Designing a minibinder for the Giardia intestinalis nucleoporin autopeptidase

Target sequence: MAPLTTSNIFARMDSECVYSPRAVPTGRPILDNRYRYNPSAELLRKLSLTELQRVNNFMVSNEYGMICWSGETDISGVDFTKDLVLEKGGCEVYPSGNAPPRGTKLNKHAIITLLRIEFFLPGPQESFLQTQVEQRTLEMGARFISFDNVTGKWSFAVDYFV

Starting binder: MQFNLKGFNAPLENLPELLKAVEEYIIELLEKGRDIKIKTKLYKDKDGKPYVYIYVDRFSKNSR

The predicted pose of the binder on its target:
Amino acid sequence: MAPLTTSNIFARMDSECVYSPRAVPTGRPILDNRYRYNPSAELLRKLSLTELQRVNNFMVSNEYGMICWSGETDISGVDFTKDLVLEKGGCEVYPSGNAPPRGTKLNKHAIITLLRIEFFLPGPQESFLQTQVEQRTLEMGARFISFDNVTGKWSFAVDYFV
Amino acid sequence: MQFNLKGFNAPLENLPELLKAVEEYIIELLEKGRDIKIKTKLYKDKDGKPYVYIYVDRFSKNSR
């Protein structure tokens, strides 16, 4: 019985495909009921698989913030129960390191707005706070848009997440 | 966590009050099983008065 060789492996790949080096997540997204969506979850469930690959101006939100992807976004295969986190004062997309290539799916240009940013500030220092938040935003790899310490609203943009 | 912002800022003379607030926040996060990273900065306002700025960065729930 001959041992497995590079040639034998290719012949097996034609019949099984388990050997494929990367599986690209496909199919319908897994929606998380803790989030609101645009288009709504109800509408997303009615879209064809082809339409799920080009959802216009897709947005995910909750009481802590929102993330908006302008233009057409492929949300097929995304698991919103684990690929996206919106919590008080923070967010993350693809936290487990399973991100698709930059510029694809959710791993592309986006505008993030977080709504419940809190500072402990026992004094008047708004001008310094704006500067510190701008600098912190840049250190995180994002482009600053706005920060309002009265409302706790922080907006910034990214070209990709991972 | 990739993008998060929680900060504490006060004049240097108020450092004990600031640190007490940071301690309370850290205890809250530890009770939830979260790892953290703390970053501090010292700066001065336009009149030369020193301030302390403390950021507490949170790690995601899977980062232990």

The site on the autopeptidase includes a strand and loop from Glu87 to Glu92, a loop from Ile117 to Gln125, a helix from Phe128 to Met140, and nonpolar residues between Trp154 and Phe161. Below, residues numbered up to 64 are the binder's, and all higher numbers are the target's.

Every structure and outcome here comes from computational prediction, not measurement. Each variant is compared with its parent, the best design so far.

1. What does E17R/R58D do to the starting binder? Prediction: a loss. Arg58, on the third strand, forms a salt bridge with target Glu87 and hydrogen bonds to the backbone of Lys88 and Gly89. Aspartate keeps none of these, and the binder shifts. Helix position 17 still touches Phe120, so losing the positive charge beside Glu87 is the likelier cause.

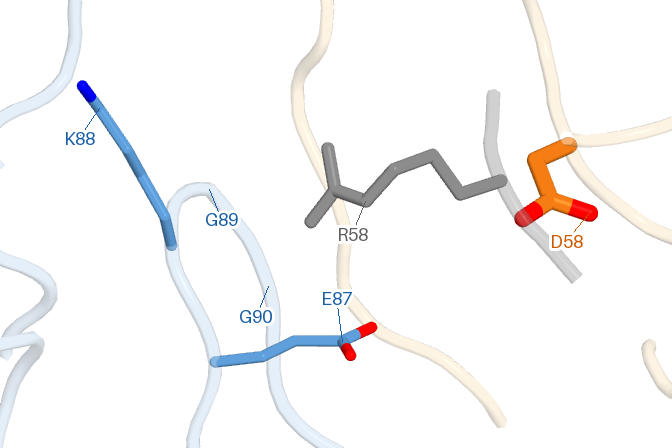
R58D near target Glu87, Lys88 and Gly89, with the old side chain gray, the new one orange and the target blue. Only one of the repeated predictions is pictured each time, with dashes for its possible hydrogen bonds; a bond that most other predictions lack is treated as absent in the text.

2. How does F3G/K6R, in the first strand, fare? Prediction: a large loss, with no reliable placement of the binder. Phe3 sits among target Cys91, Met140, Phe156, Val158 and Phe161, whereas Lys6 only grazes Glu118. Emptying that hydrophobic pocket probably matters more, though the changes are not separated.

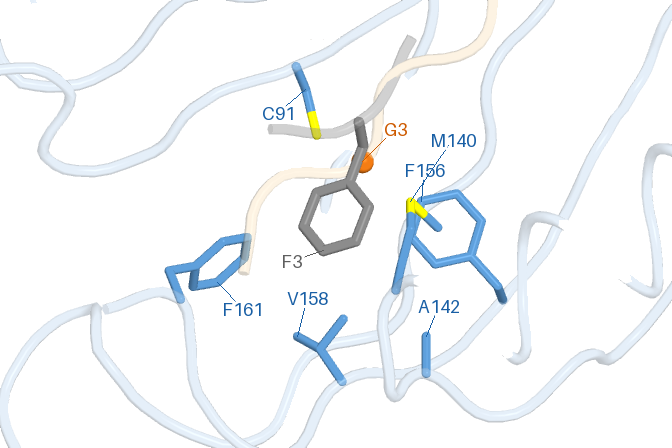
F3G among target Cys91, Met140, Phe156, Val158 and Phe161.

3. What follows from L5M/R34P/Y53R? Prediction: the effect is strongly negative, and the modelled complex becomes uncertain. In the parent, Leu5 lies against Ile117, Phe119, Val133 and Trp154, Arg34 pairs with Glu87, and Tyr53 covers Phe119 and Leu129. Altered packing, a lost salt bridge or a charge beside nonpolar residues could each contribute.

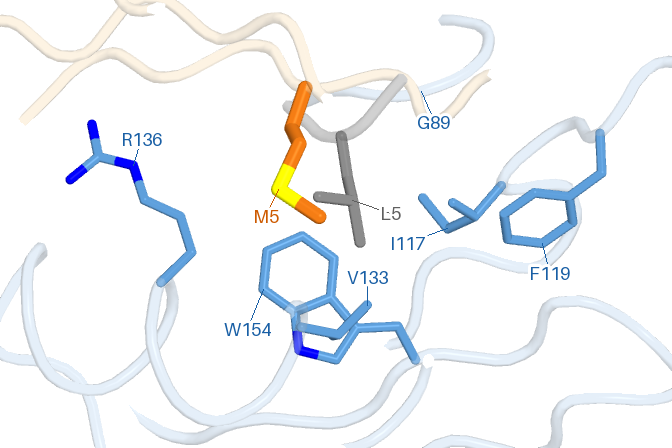
L5M beside target Ile117, Phe119, Val133 and Trp154.

4. Does N9L make a difference? Prediction: essentially none, so the parent stays. Leucine keeps this first-strand position's backbone hydrogen bond to Phe120 and its contact with Leu121. It trades a hydrogen bond to Gln125 for packing against Leu129, perhaps an even exchange.

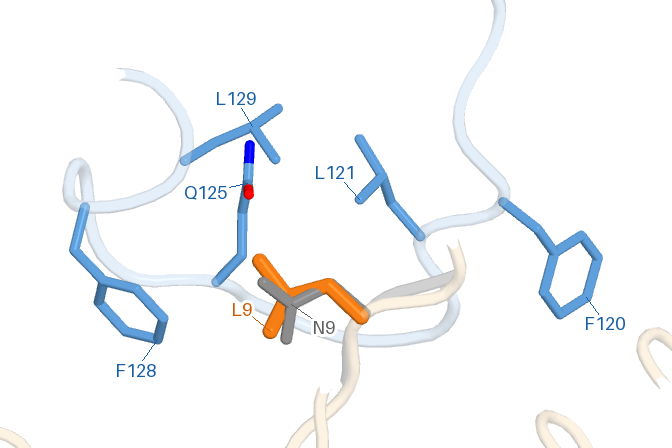
N9L with target Phe120, Leu121, Gln125 and Leu129.

5. What happens with G7M, in the same strand? Prediction: a large loss. Methionine retains the backbone bond to Phe120 and adds contacts with Phe119 and Leu129, so its contacts do not explain the result. The long side chain may be hard to accommodate.

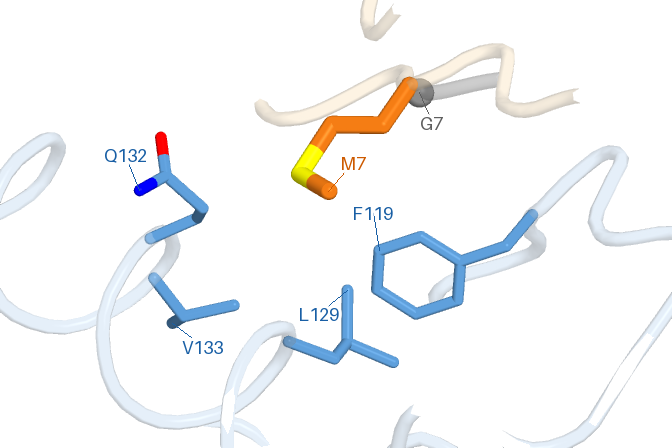
G7M near target Phe119, Leu129, Gln132 and Val133.

6. What happens with G7A? Prediction: a gain, and this variant becomes the parent. Alanine rests against Phe119 and gives up the backbone bond to Phe120. The binder shifts, Asn9 pairs its backbone with that of Phe119, and the backbone of Asn4 bonds to Arg136. A methyl group seems to supply useful packing without methionine's bulk.

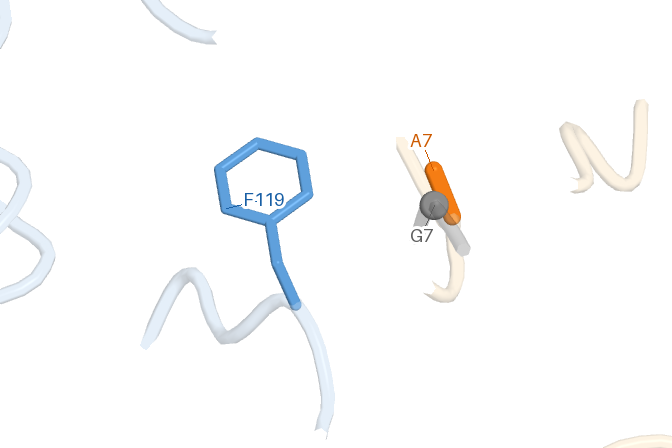
G7A beside target Phe119.

7. How does N9L/R34Y/Y43F compare with the new parent? Prediction: the effect is strongly negative. Asn9 now makes backbone bonds with Phe119 and Leu121 and touches Phe119 and Leu129, but leucine keeps only the backbone pairing with Leu121. Phe43, on the second strand, retains Phe128 but loses Gln125, while position 34 remains marginal. A looser hold on the target's loop is a plausible cause.

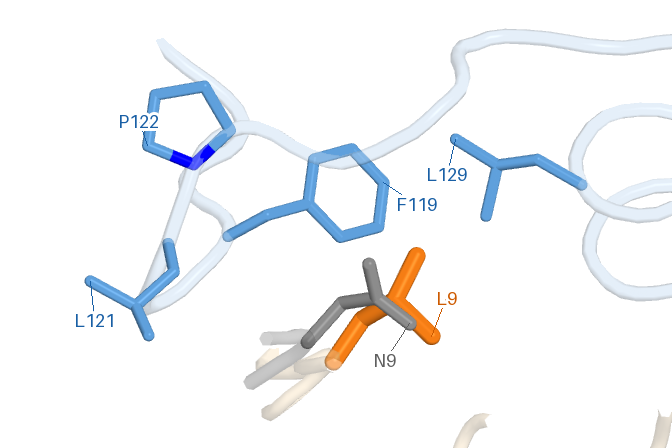
N9L with target Phe119, Leu121, Pro122 and Leu129.

8. What comes of M1Y/R64K, at the binder's ends? Prediction: a loss. Tyr1 lies against Glu92, which methionine only brushes, and position 64 has no lasting target contact in either form. The contacts offer no clear explanation.

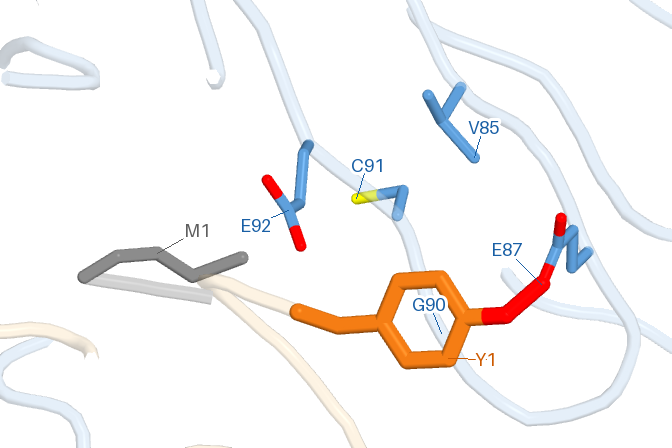
M1Y near target Glu87, Cys91 and Glu92, with the old binder laid onto the new pose.

9. What does N9L alone do with Ala7 present? Prediction: a large loss. Leucine reaches Phe128, but the backbone bonds to Phe119 and Leu121 disappear. The same change is neutral in the starting binder, which suggests that its effect depends on how the strand sits against the target's loop.

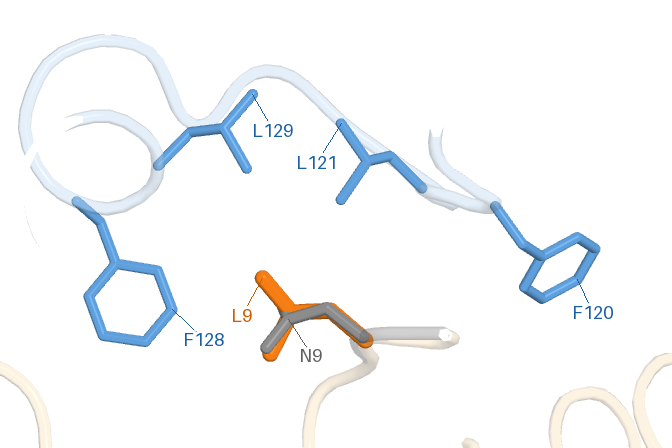
N9L near target Phe120, Leu121 and Phe128, with the old binder laid onto the new pose.

10. How does K41I/Y55Q, on the second and third strands, fare? Prediction: the effect is positive, and both changes are carried forward. Ile41 keeps lysine's contact with Phe128 but not its hydrogen bond to Gln132. Gln55 largely gives up tyrosine's hold on Arg136. Meanwhile, binder Lys39 gains hydrogen bonds to Gln132 and Gln135, and Asp57 settles against Arg136. A nonpolar neighbor may suit Phe128, but neither change is tested alone.

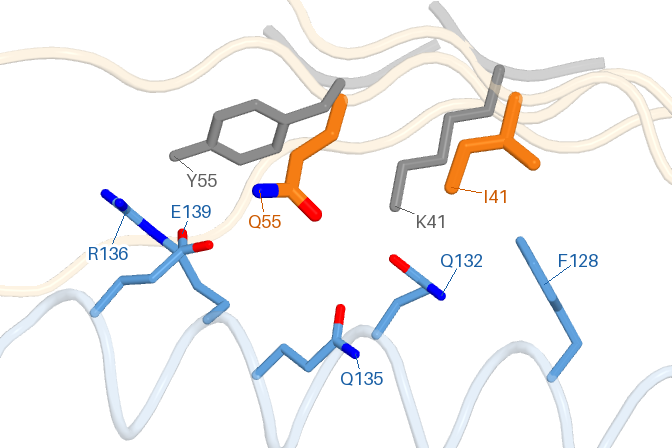
K41I/Y55Q facing target Phe128, Gln132, Arg136 and Glu139.

11. What is the effect of A7F/R58N? Prediction: a large loss. Phe7 meets Ile117 and Glu118 instead of Phe119, and binder Leu5 also loses Phe119. Neutral Asn58 cannot keep the salt bridge to Glu87. Crowding at position 7 and the missing charge at 58 would each fit earlier variants.

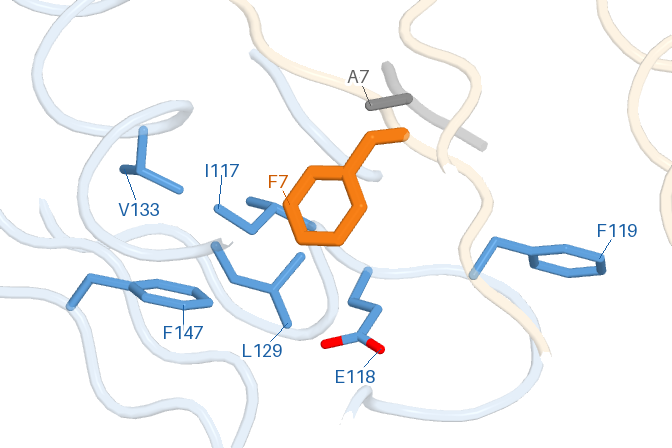
A7F near target Ile117, Glu118 and Phe119.

12. Where does F3I/N9G lead? Prediction: to a loss. The smaller Ile3 stays in the pocket and keeps the backbone bond to Cys91, but no longer reaches Val158. Gly9 pairs with Leu121 but loses Phe119 and Leu129. Reduced packing at either position could be responsible, as could glycine's flexibility.

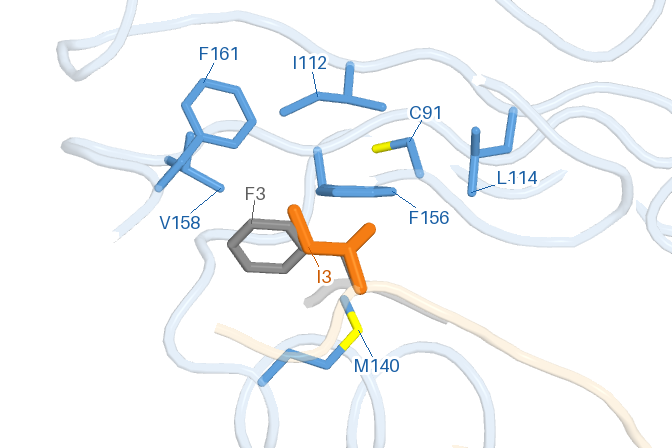
F3I among target Cys91, Met140, Phe156, Val158 and Phe161.

13. Does M1K matter? Prediction: little changes, and the parent stays. Met1 here touches Glu87, Gly90, Cys91 and Glu92, while lysine only skims the surface and forms no salt bridge. These terminal contacts, which come and go between variants, appear to contribute little.

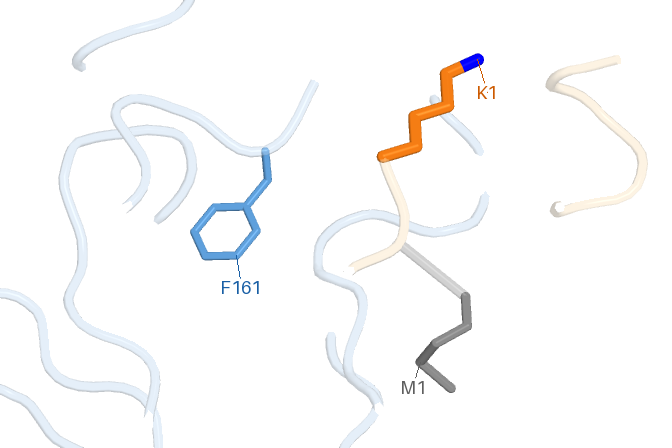
M1K near target Phe161, with the old binder laid onto the new pose.

14. What does F3L/N4F/L5F do to the design? Prediction: the effect is about neutral, and the changes are not kept. Leu3 reaches the same pocket residues as phenylalanine. Phe4 adds contacts with Glu87, Gly90 and Glu92, and Phe5 adds Ile117 and Val133. Backbone bonds to Cys91 and Gly89 persist, so the strand seems to tolerate this hydrophobic combination without profiting from it.

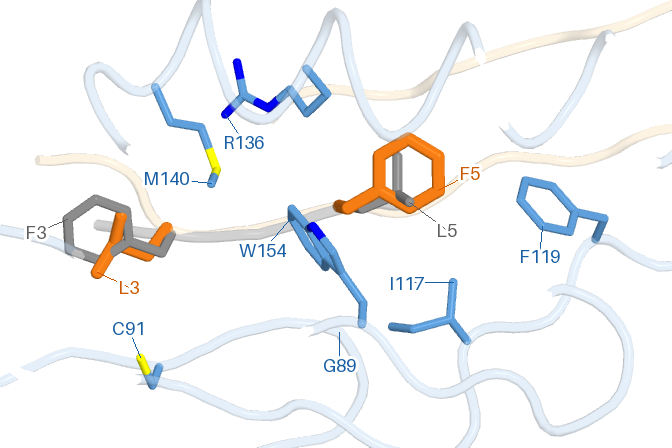
F3L/L5F with target Cys91, Phe119, Met140 and Trp154.

15. How does M1H/Q2M/P11I fare? Prediction: a large loss, with no dependable model of the complex. In the parent, Met1 and Gln2 touch Glu92, Gln2 hydrogen bonds to the backbone of Phe161, and Pro11 rests on Leu121. Both ends of this binder segment change together, leaving the cause unresolved.

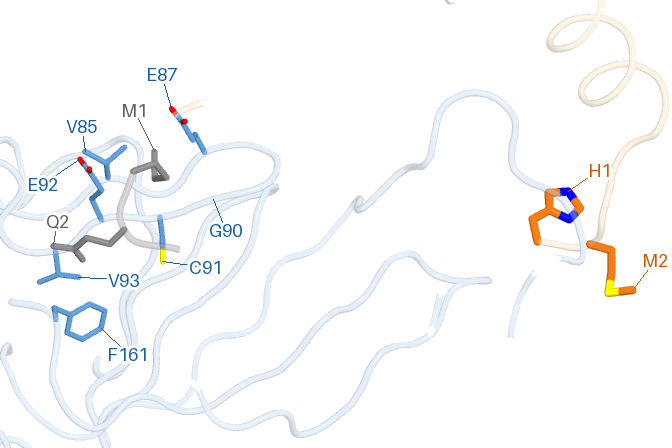
M1H/Q2M near target Glu87, Glu92 and Phe161, with the variant laid onto the parent's pose.

16. What results from N4Y/P11L/Y43L? Prediction: a strongly negative effect. Tyr4 gains a hydrogen bond to Glu87 and lies along Gly90 to Glu92. However, position 11 loses Leu121, position 43 loses Gln125, and binder Asn9 loses its backbone bonds to Phe119 and Leu121. Separation from the target's loop probably outweighs the added contacts.

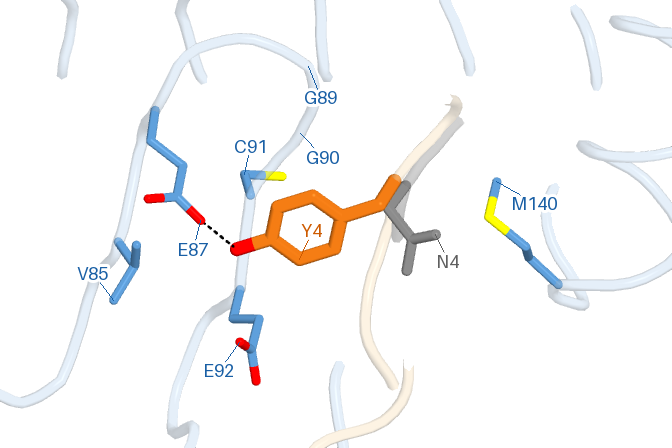
N4Y beside target Glu87, Gly90, Cys91 and Glu92.

17. What is the effect of Q2V/N9L/Y51W? Prediction: a gain, and the changes are kept. Leu9 preserves the backbone bonds to Phe119 and Leu121 while touching Pro122, Gln125, Phe128 and Leu129. On the third strand, Trp51 loses tyrosine's hydrogen bond to Gln125 but spreads over Pro122, Pro124 and Gln125. Val2 keeps Glu92 and loses the bond to Phe161. The broad tryptophan ring may steady the loop so that leucine fits, though no variant isolates this.

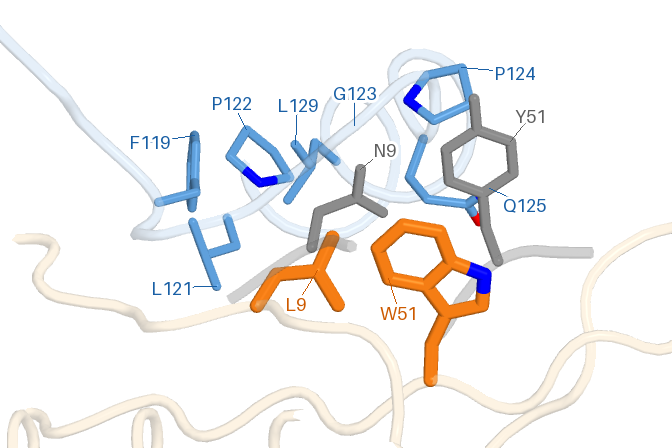
N9L/Y51W with target Phe119, Leu121, Pro122, Pro124 and Gln125.

Variant 17 is the best design overall, a large predicted gain over the start, and carries Q2V/G7A/N9L/K41I/Y51W/Y55Q.

Final binder: MVFNLKAFLAPLENLPELLKAVEEYIIELLEKGRDIKIKTILYKDKDGKPWVYIQVDRFSKNSR

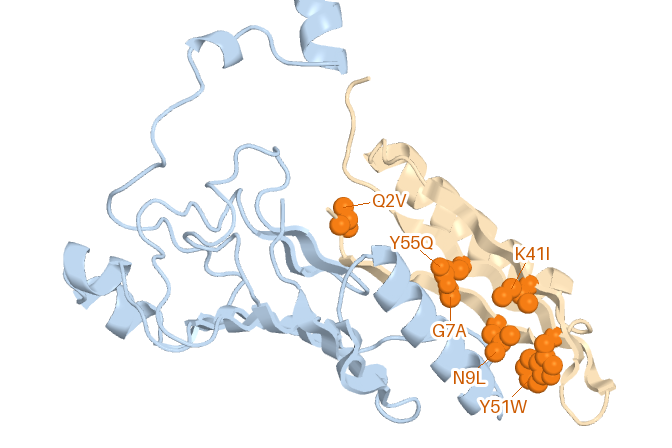
The final complex, with the target pale blue, the binder pale orange and side chains that differ from the start as orange spheres.

The predictions favor a binder whose first strand makes backbone hydrogen bonds with target Gly89 and Cys91 at one end and Phe119 and Leu121 at the other. Sizable hydrophobic side chains suit position 3, near Met140 and Phe156, and position 5, near Phe119 and Trp154. Position 7 does best with alanine. Position 9 can hold asparagine or leucine, but leucine appears in a predicted gain only alongside Val2 and Trp51, with its backbone pairing intact.

Around this strand, the favored design sets Ile41 and Tyr43 against Phe128, Trp51 against the loop's prolines, and Tyr53 against Phe119 and Leu129. Charged partners complete it, with Arg58 meeting Glu87, Asp57 meeting Arg136 and Lys39 meeting Glu139. The predictions argue against bulk at position 7 and, from combined changes only, against glycine at 3, replacing Pro11 or Tyr43, and removing the positive charge at 58. They also disfavor adding contacts at the expense of backbone pairing with the target's loop.